Engineer: The target is the sensory rhodopsin transducer from Aromatoleum aromaticum: MDPIGKRRWAIAEGYIPPSSPDASYELKSHEAACILNAGDRLAQIKITIFFTDREPAGPYLLTVPPRRTCHLRFDELDNPEPIPVNTPYSSVIESTVPVVVQHTRLDSRQAALALLTTIAYAD

The starting binder is this nanobody: QVQLQESGGGLVEAGGSLRLSCLGSGLFDSLLGIGWFRQAPGKEREFVASITSNSRNINYADSVKGRFTISRDNAKNTVYLQMSSLKPEDTAVYYCAGNEDGDEDVWGQGTQVTVSS

Predicted complex (target, then binder):
């Protein structure tokens, strides 16, 4: 199957809001990259995080098996280091095979909740 | 430039165990991760398990989860697949594969695993 997608992606927006103290896991503030591997090869993913006033963090490594999707929470990344909350960042996501990347954020600091989603930039 | 070589296959009774090895040579550390795949006669090759070079991200196919364990020893340039509770349907040629960043995967030659009932 010829895979849909691209190998180089960026999300120019990034921010992990603090959570309300009583939020359940599903309602904690978070950011996610949703990565679709529709092809027949293993996707090997490298993520680099960029900040406004320090050197980038990474690489963060993961794989996405053939014909699978991955919901990567940026707030759960910890190797080489956690991504700080309440701090602007951007990400570059590189894959050894074509994938599709979509970005989401849940902001649960207020009872009204805020959710956004975008397709990432593919080059 | 990277070469992969599988070993450890053989004949085993159902319920038994085997450990497969994937030995890398050349620029093995430049691979971001290694996957195990298998192919039974007359069937398409299927994903079994994968591990990243830092060992922090591991994936398993549903059919092997809880029975197989992937690990790596970077000092020996080797990725392991520990197989337990083997079933006749696990009979296949097992391959390891990786990709540095390009259009073509690097594959080993395969090792035969046969599980008798």

How does it sit?

Analyst: Numbering runs sequentially along each chain, not by an antibody scheme. The binder's CDR2 lies along target strand residues L61 to T63, CDR1 meets target Q44, and framework F37 and F47 cover a target loop around P66. In CDR3, D101 and D105 form salt bridges with target R7 and R41. These structures and all binding effects, however plausible, are predictions, not measurements.

Engineer: Taking that as the parent sequence, is the D105Q variant predicted to bind less well?

Analyst: Yes, weaker binding is predicted. Glutamine still rests against target R41 but lacks the charge for a salt bridge. Binder D101 also loses target R7, and binder N99 its backbone hydrogen bond to target Q44, suggesting that D105 steadies the whole loop.

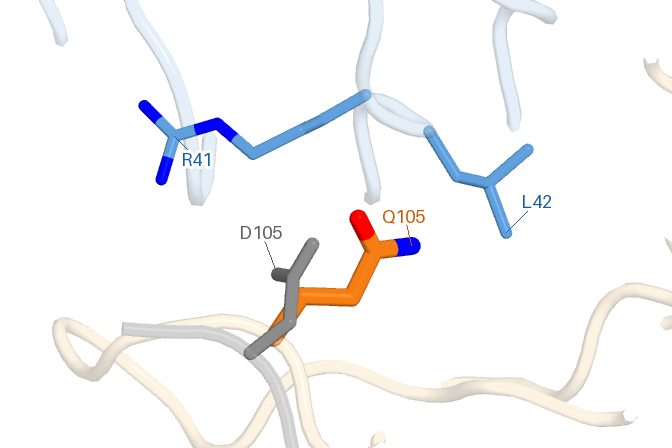
D105Q, with the old side chain gray, the new one orange, and target R41 and L42 blue. The close-ups each come from a single predicted structure, whose polar contacts are dashed; the discussion ignores those that don't recur across predictions.

Engineer: Which direction does binding move with S50P?

Analyst: Sharply downward, in the prediction. The serine touches target L42 and hydrogen-bonds to T63, while the variant has no reliable placement. Proline removes the hydroxyl and may distort the binder's strand.

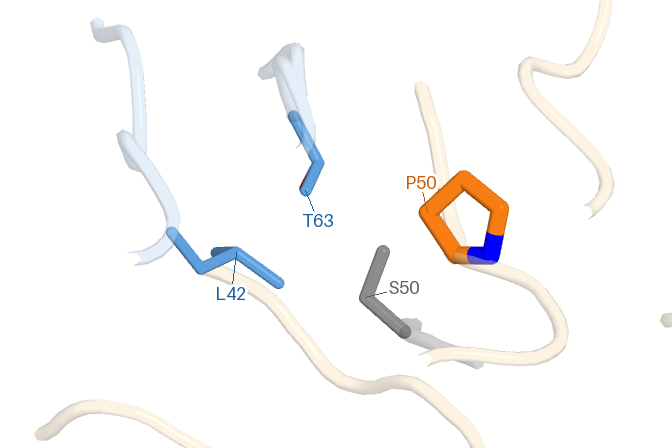
S50P beside target L42 and T63.

Engineer: After L32Y+S50M, is the nanobody expected to bind more or less avidly?

Analyst: Far less avidly, predictions suggest. In the parent sequence, L32 meets target Q44 and S50 bonds to target T63. No convincing complex emerges with the larger side chains. Crowding is plausible, but neither substitution can be singled out.

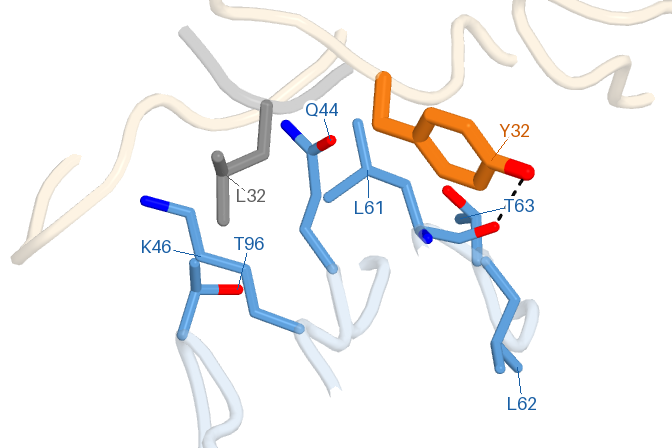
L32Y with nearby target residues, including Q44, K46 and L61.

Engineer: Hypothetically, would D105Y make binding worse or better?

Analyst: Much worse, as modelled. Tyrosine cannot replace the salt bridge to target R41, and the binding arrangement becomes uncertain. With glutamine also unfavorable, the negative charge probably matters.

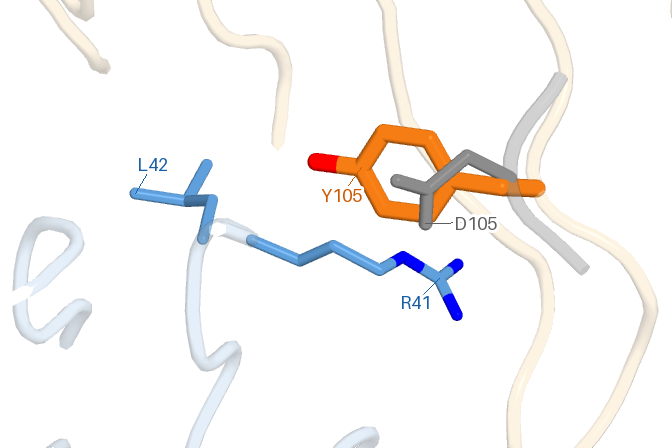
D105Y beside target R41 and L42.

Engineer: Is weaker binding expected from L32M+N54S?

Analyst: Yes, weaker binding is expected. Binder M32 keeps the contacts with target Q44 and adds K46, but the shorter S54 gives up packing against target L61 and only grazes N79. That loss may outweigh the gain, though this round doesn't separate them.

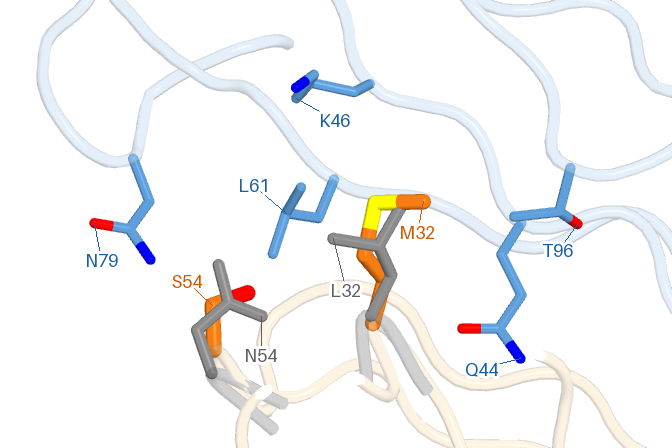
L32M+N54S with target residues including Q44, K46, L61 and N79.

Engineer: Which way does binding move with G35M?

Analyst: Steeply downward, by prediction. Binder G35 just brushes target L42, and with methionine there is no dependable fit. The space beside the glycine may be too small for a long side chain.

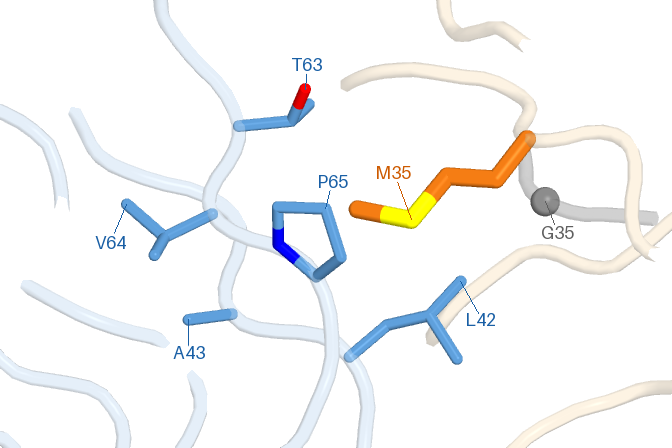
G35M with target residues including L42, T63 and P65.

Engineer: After N54E, is the modelled binding more or less avid?

Analyst: Less avid, it seems from the prediction. Asparagine packs against target L61, whereas glutamate only skims L61 and N79, and binder D101 loses its salt bridge to target R7. A charge may sit poorly beside that leucine.

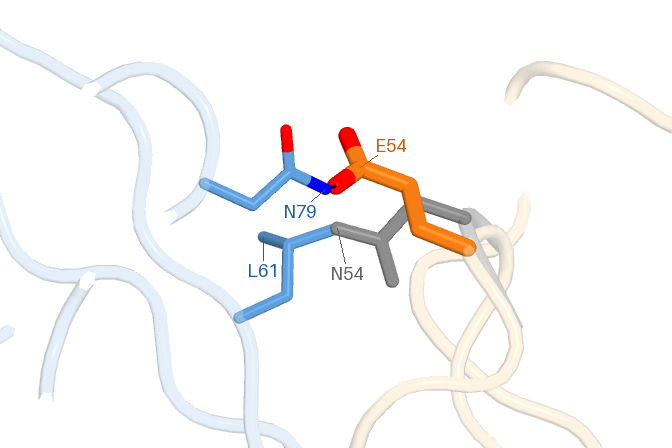
N54E beside target L61 and N79.

Engineer: Would G35N make this a worse binder or a better one?

Analyst: A far worse one is predicted. Glycine's light touch on target L42 gives way to an unresolved complex. Polar asparagine fares like nonpolar methionine, which points to size more than chemistry.

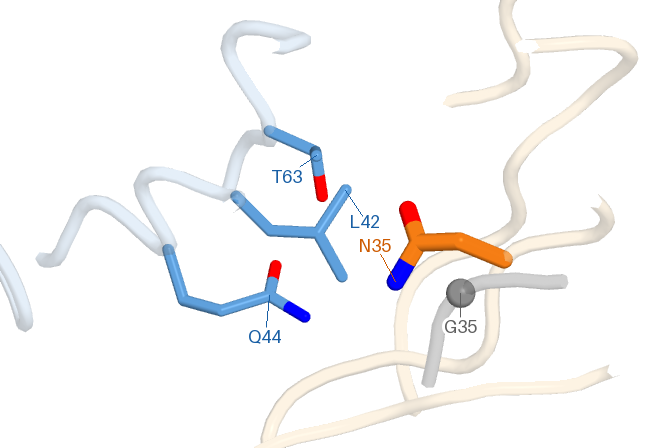
G35N beside target L42, Q44 and T63.

Engineer: Is the G35R+G98S variant predicted to bind less well than the parent sequence?

Analyst: Yes, much weaker binding is expected. These binder glycines lightly touch target L42 and Q44 respectively, and the variant cannot be placed with confidence. That fits crowding at position 35, although S98 may contribute.

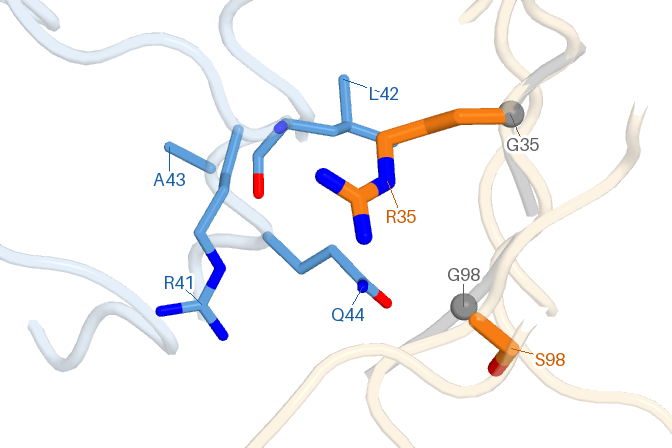
G35R+G98S laid onto the earlier design's pose, with target R41, L42, A43 and Q44.

Engineer: Which direction does N59D take binding?

Analyst: Downward, as computed. Aspartate keeps the contacts with target P65 and the T63 side chain but loses the hydrogen bond to T63's backbone, probably because it lacks asparagine's amide donor. Binder N99 and D101 also lose their bonds to target Q44 and R7.

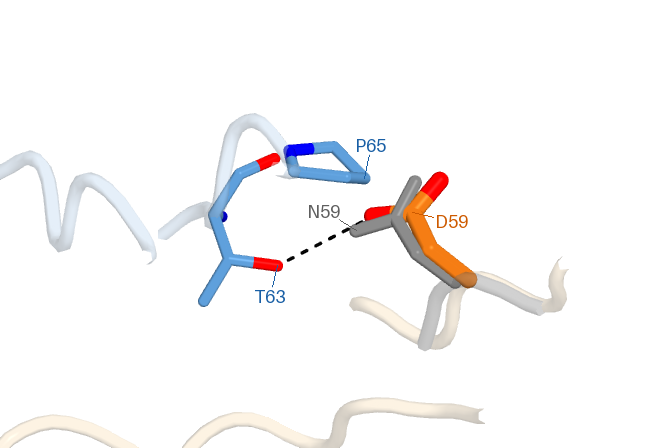
N59D beside target T63 and P65.

Engineer: After S53K, is the nanobody expected to bind more or less avidly?

Analyst: More avidly, the prediction suggests, so K53 joins the parent sequence. Like serine, lysine only grazes target L61, but neighboring binder N54 gains a hydrogen bond to target N79. The benefit may be indirect, through how CDR2 settles.

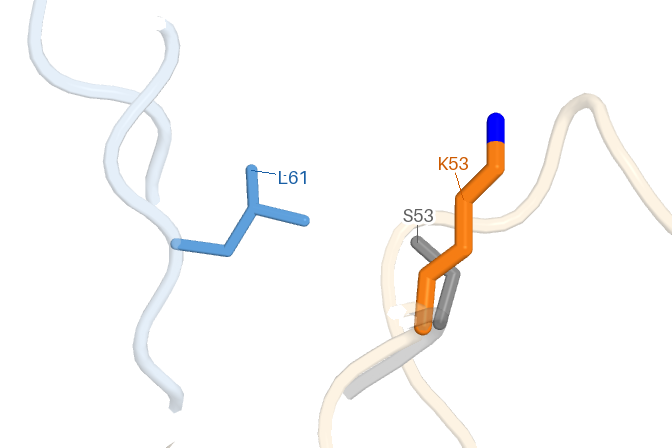
S53K beside target L61.

Engineer: Hypothetically, would E100R make binding worse or better?

Analyst: Better, as modelled, and R100 is carried forward. Either residue scarcely reaches target T96, while packing against target L42 passes from binder S50 to F37. Those contacts don't clearly explain why reversing the charge helps.

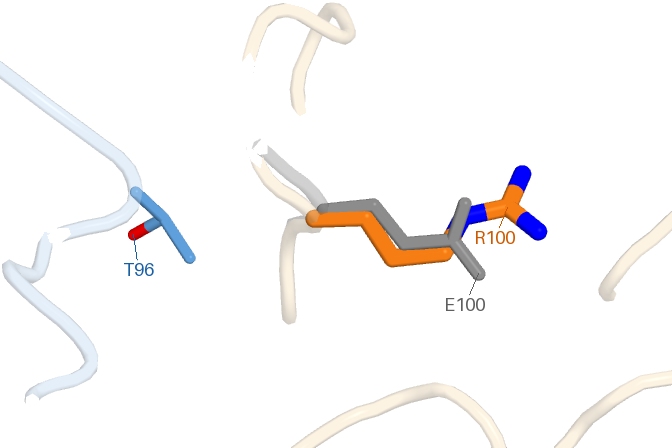
E100R beside target T96.

Engineer: Is the D103E variant expected to bind less well?

Analyst: No, comparable binding is predicted, and the parent sequence stays as it is. Both residues hydrogen-bond to target R41 through their own backbone, so side-chain length plausibly matters little.

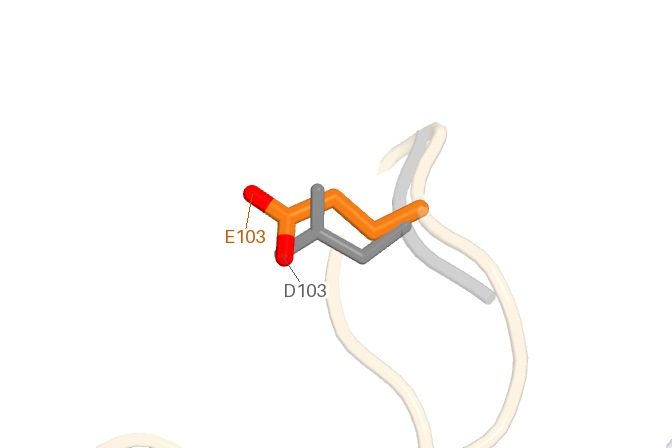
D103E, with no target residue close enough to be drawn.

Engineer: Where does binding go with N54L?

Analyst: Far downward, by prediction. Here binder N54 touches target L61 and bonds to N79. Leucine's side chain cannot hydrogen-bond, and no trustworthy arrangement appears. Together with the serine and glutamate rounds, this suggests a preference for asparagine's size and neutral polarity.

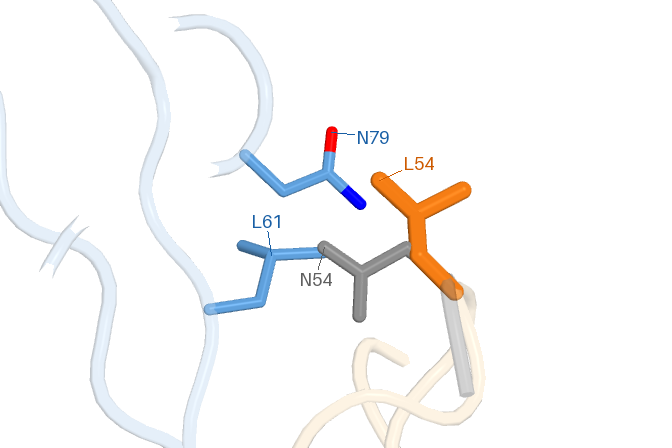
N54L beside target L61 and N79.

Engineer: After K53W+R100I, is the predicted binding more or less avid?

Analyst: Much less avid, as computed. Tryptophan lies against target L61, which lysine only grazes, while isoleucine loses the faint touch on target T96. Binder S50 and N57 gain hydrogen bonds to target T63, and S50 replaces F37 against target L42, but binder N54 loses its bond to target N79. Added contacts don't guarantee improvement, and either substitution could be responsible.

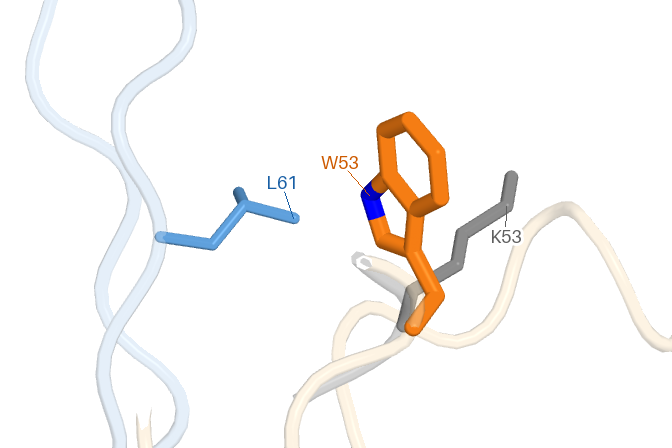
K53W beside target L61.

Engineer: Would T52S make binding worse or better?

Analyst: Worse, in the prediction. Threonine nestles against target L61 and L62, whereas serine merely brushes L61 and T63. Both have a hydroxyl, so threonine's methyl group probably supplies the packing.

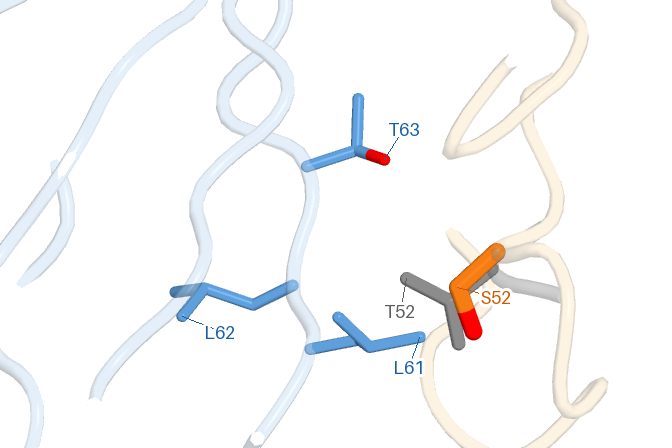
T52S beside target L61, L62 and T63.

Engineer: Is E104A expected to weaken binding?

Analyst: No, similar binding is expected, and the parent sequence keeps E104. Both residues only skim target R41, so this charge seems dispensable, unlike that of binder D105.

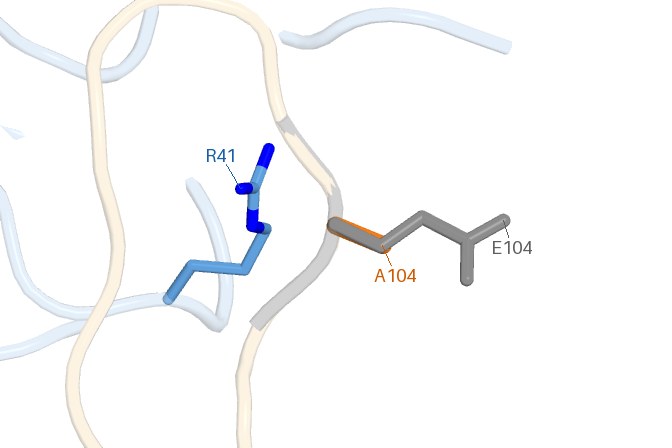
E104A beside target R41.

Engineer: Which direction does binding move with S30D+D103E?

Analyst: Upward, in the prediction, and both enter the parent sequence. Binder position 30 has no lasting target contact before or after, and E103 keeps the backbone bond to target R41. Binder L32 gains packing against target L61. Since D103E alone looks neutral, D30 may help by adjusting CDR1, by itself or together with E103.

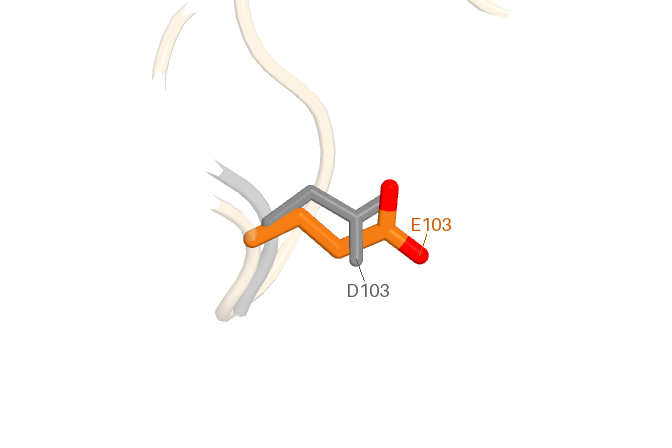
D103E, with no target residue near enough to show.

Engineer: After G33A+G102Y, is the nanobody expected to bind more or less avidly?

Analyst: Less avidly, predictions suggest. Binder A33 keeps the backbone bond to target Q44 and adds packing there, while Y102 trades a backbone-to-backbone hydrogen bond with target T96 for contact with R7. Binder L32 and S50 gain hydrogen bonds, but L32 leaves target L61, and binder F37 leaves target L42 and P66. Glycine's flexibility may permit the T96 bond, though neither substitution is isolated.

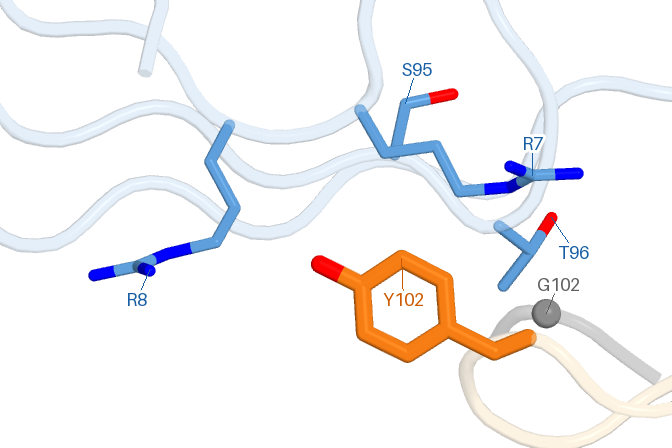
G102Y beside target R7, R8, S95 and T96.

Engineer: Which design comes out best overall?

Analyst: The one carrying S30D+S53K+E100R+D103E, which has a confidently modelled interface and is predicted to bind far better than the start: QVQLQESGGGLVEAGGSLRLSCLGSGLFDDLLGIGWFRQAPGKEREFVASITKNSRNINYADSVKGRFTISRDNAKNTVYLQMSSLKPEDTAVYYCAGNRDGEEDVWGQGTQVTVSS

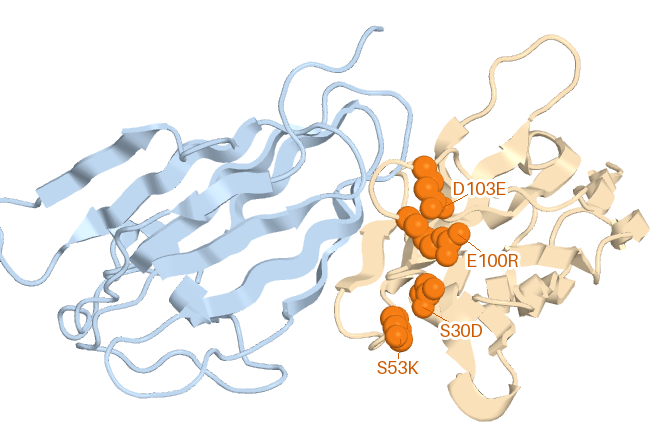
The whole final complex, with the target pale blue, the binder pale orange, and side chains that differ from the start as orange spheres.

Engineer: What does this target want from a binder?

Analyst: The predictions favor compact, neutral side chains along target L61 to T63: binder T52 and N54 for packing, and N57 and N59 for hydrogen bonds to the strand's backbone. Aromatic binder F37 and F47 cover target L42, P65 and P66, while binder L32 and G33 hold target Q44. Acidic binder D101 and D105 pair with target R7 and R41, binder R56 pairs with target D78, and binder N99 and G102 bond to target T96.

The predicted gains come at the margins, from basic residues at binder positions 53 and 100 and the acidic pair at 30 and 103. The predictions argue against enlarging binder G35, putting proline at 50, trimming T52, replacing N54, making position 59 acidic or removing the charge at 105.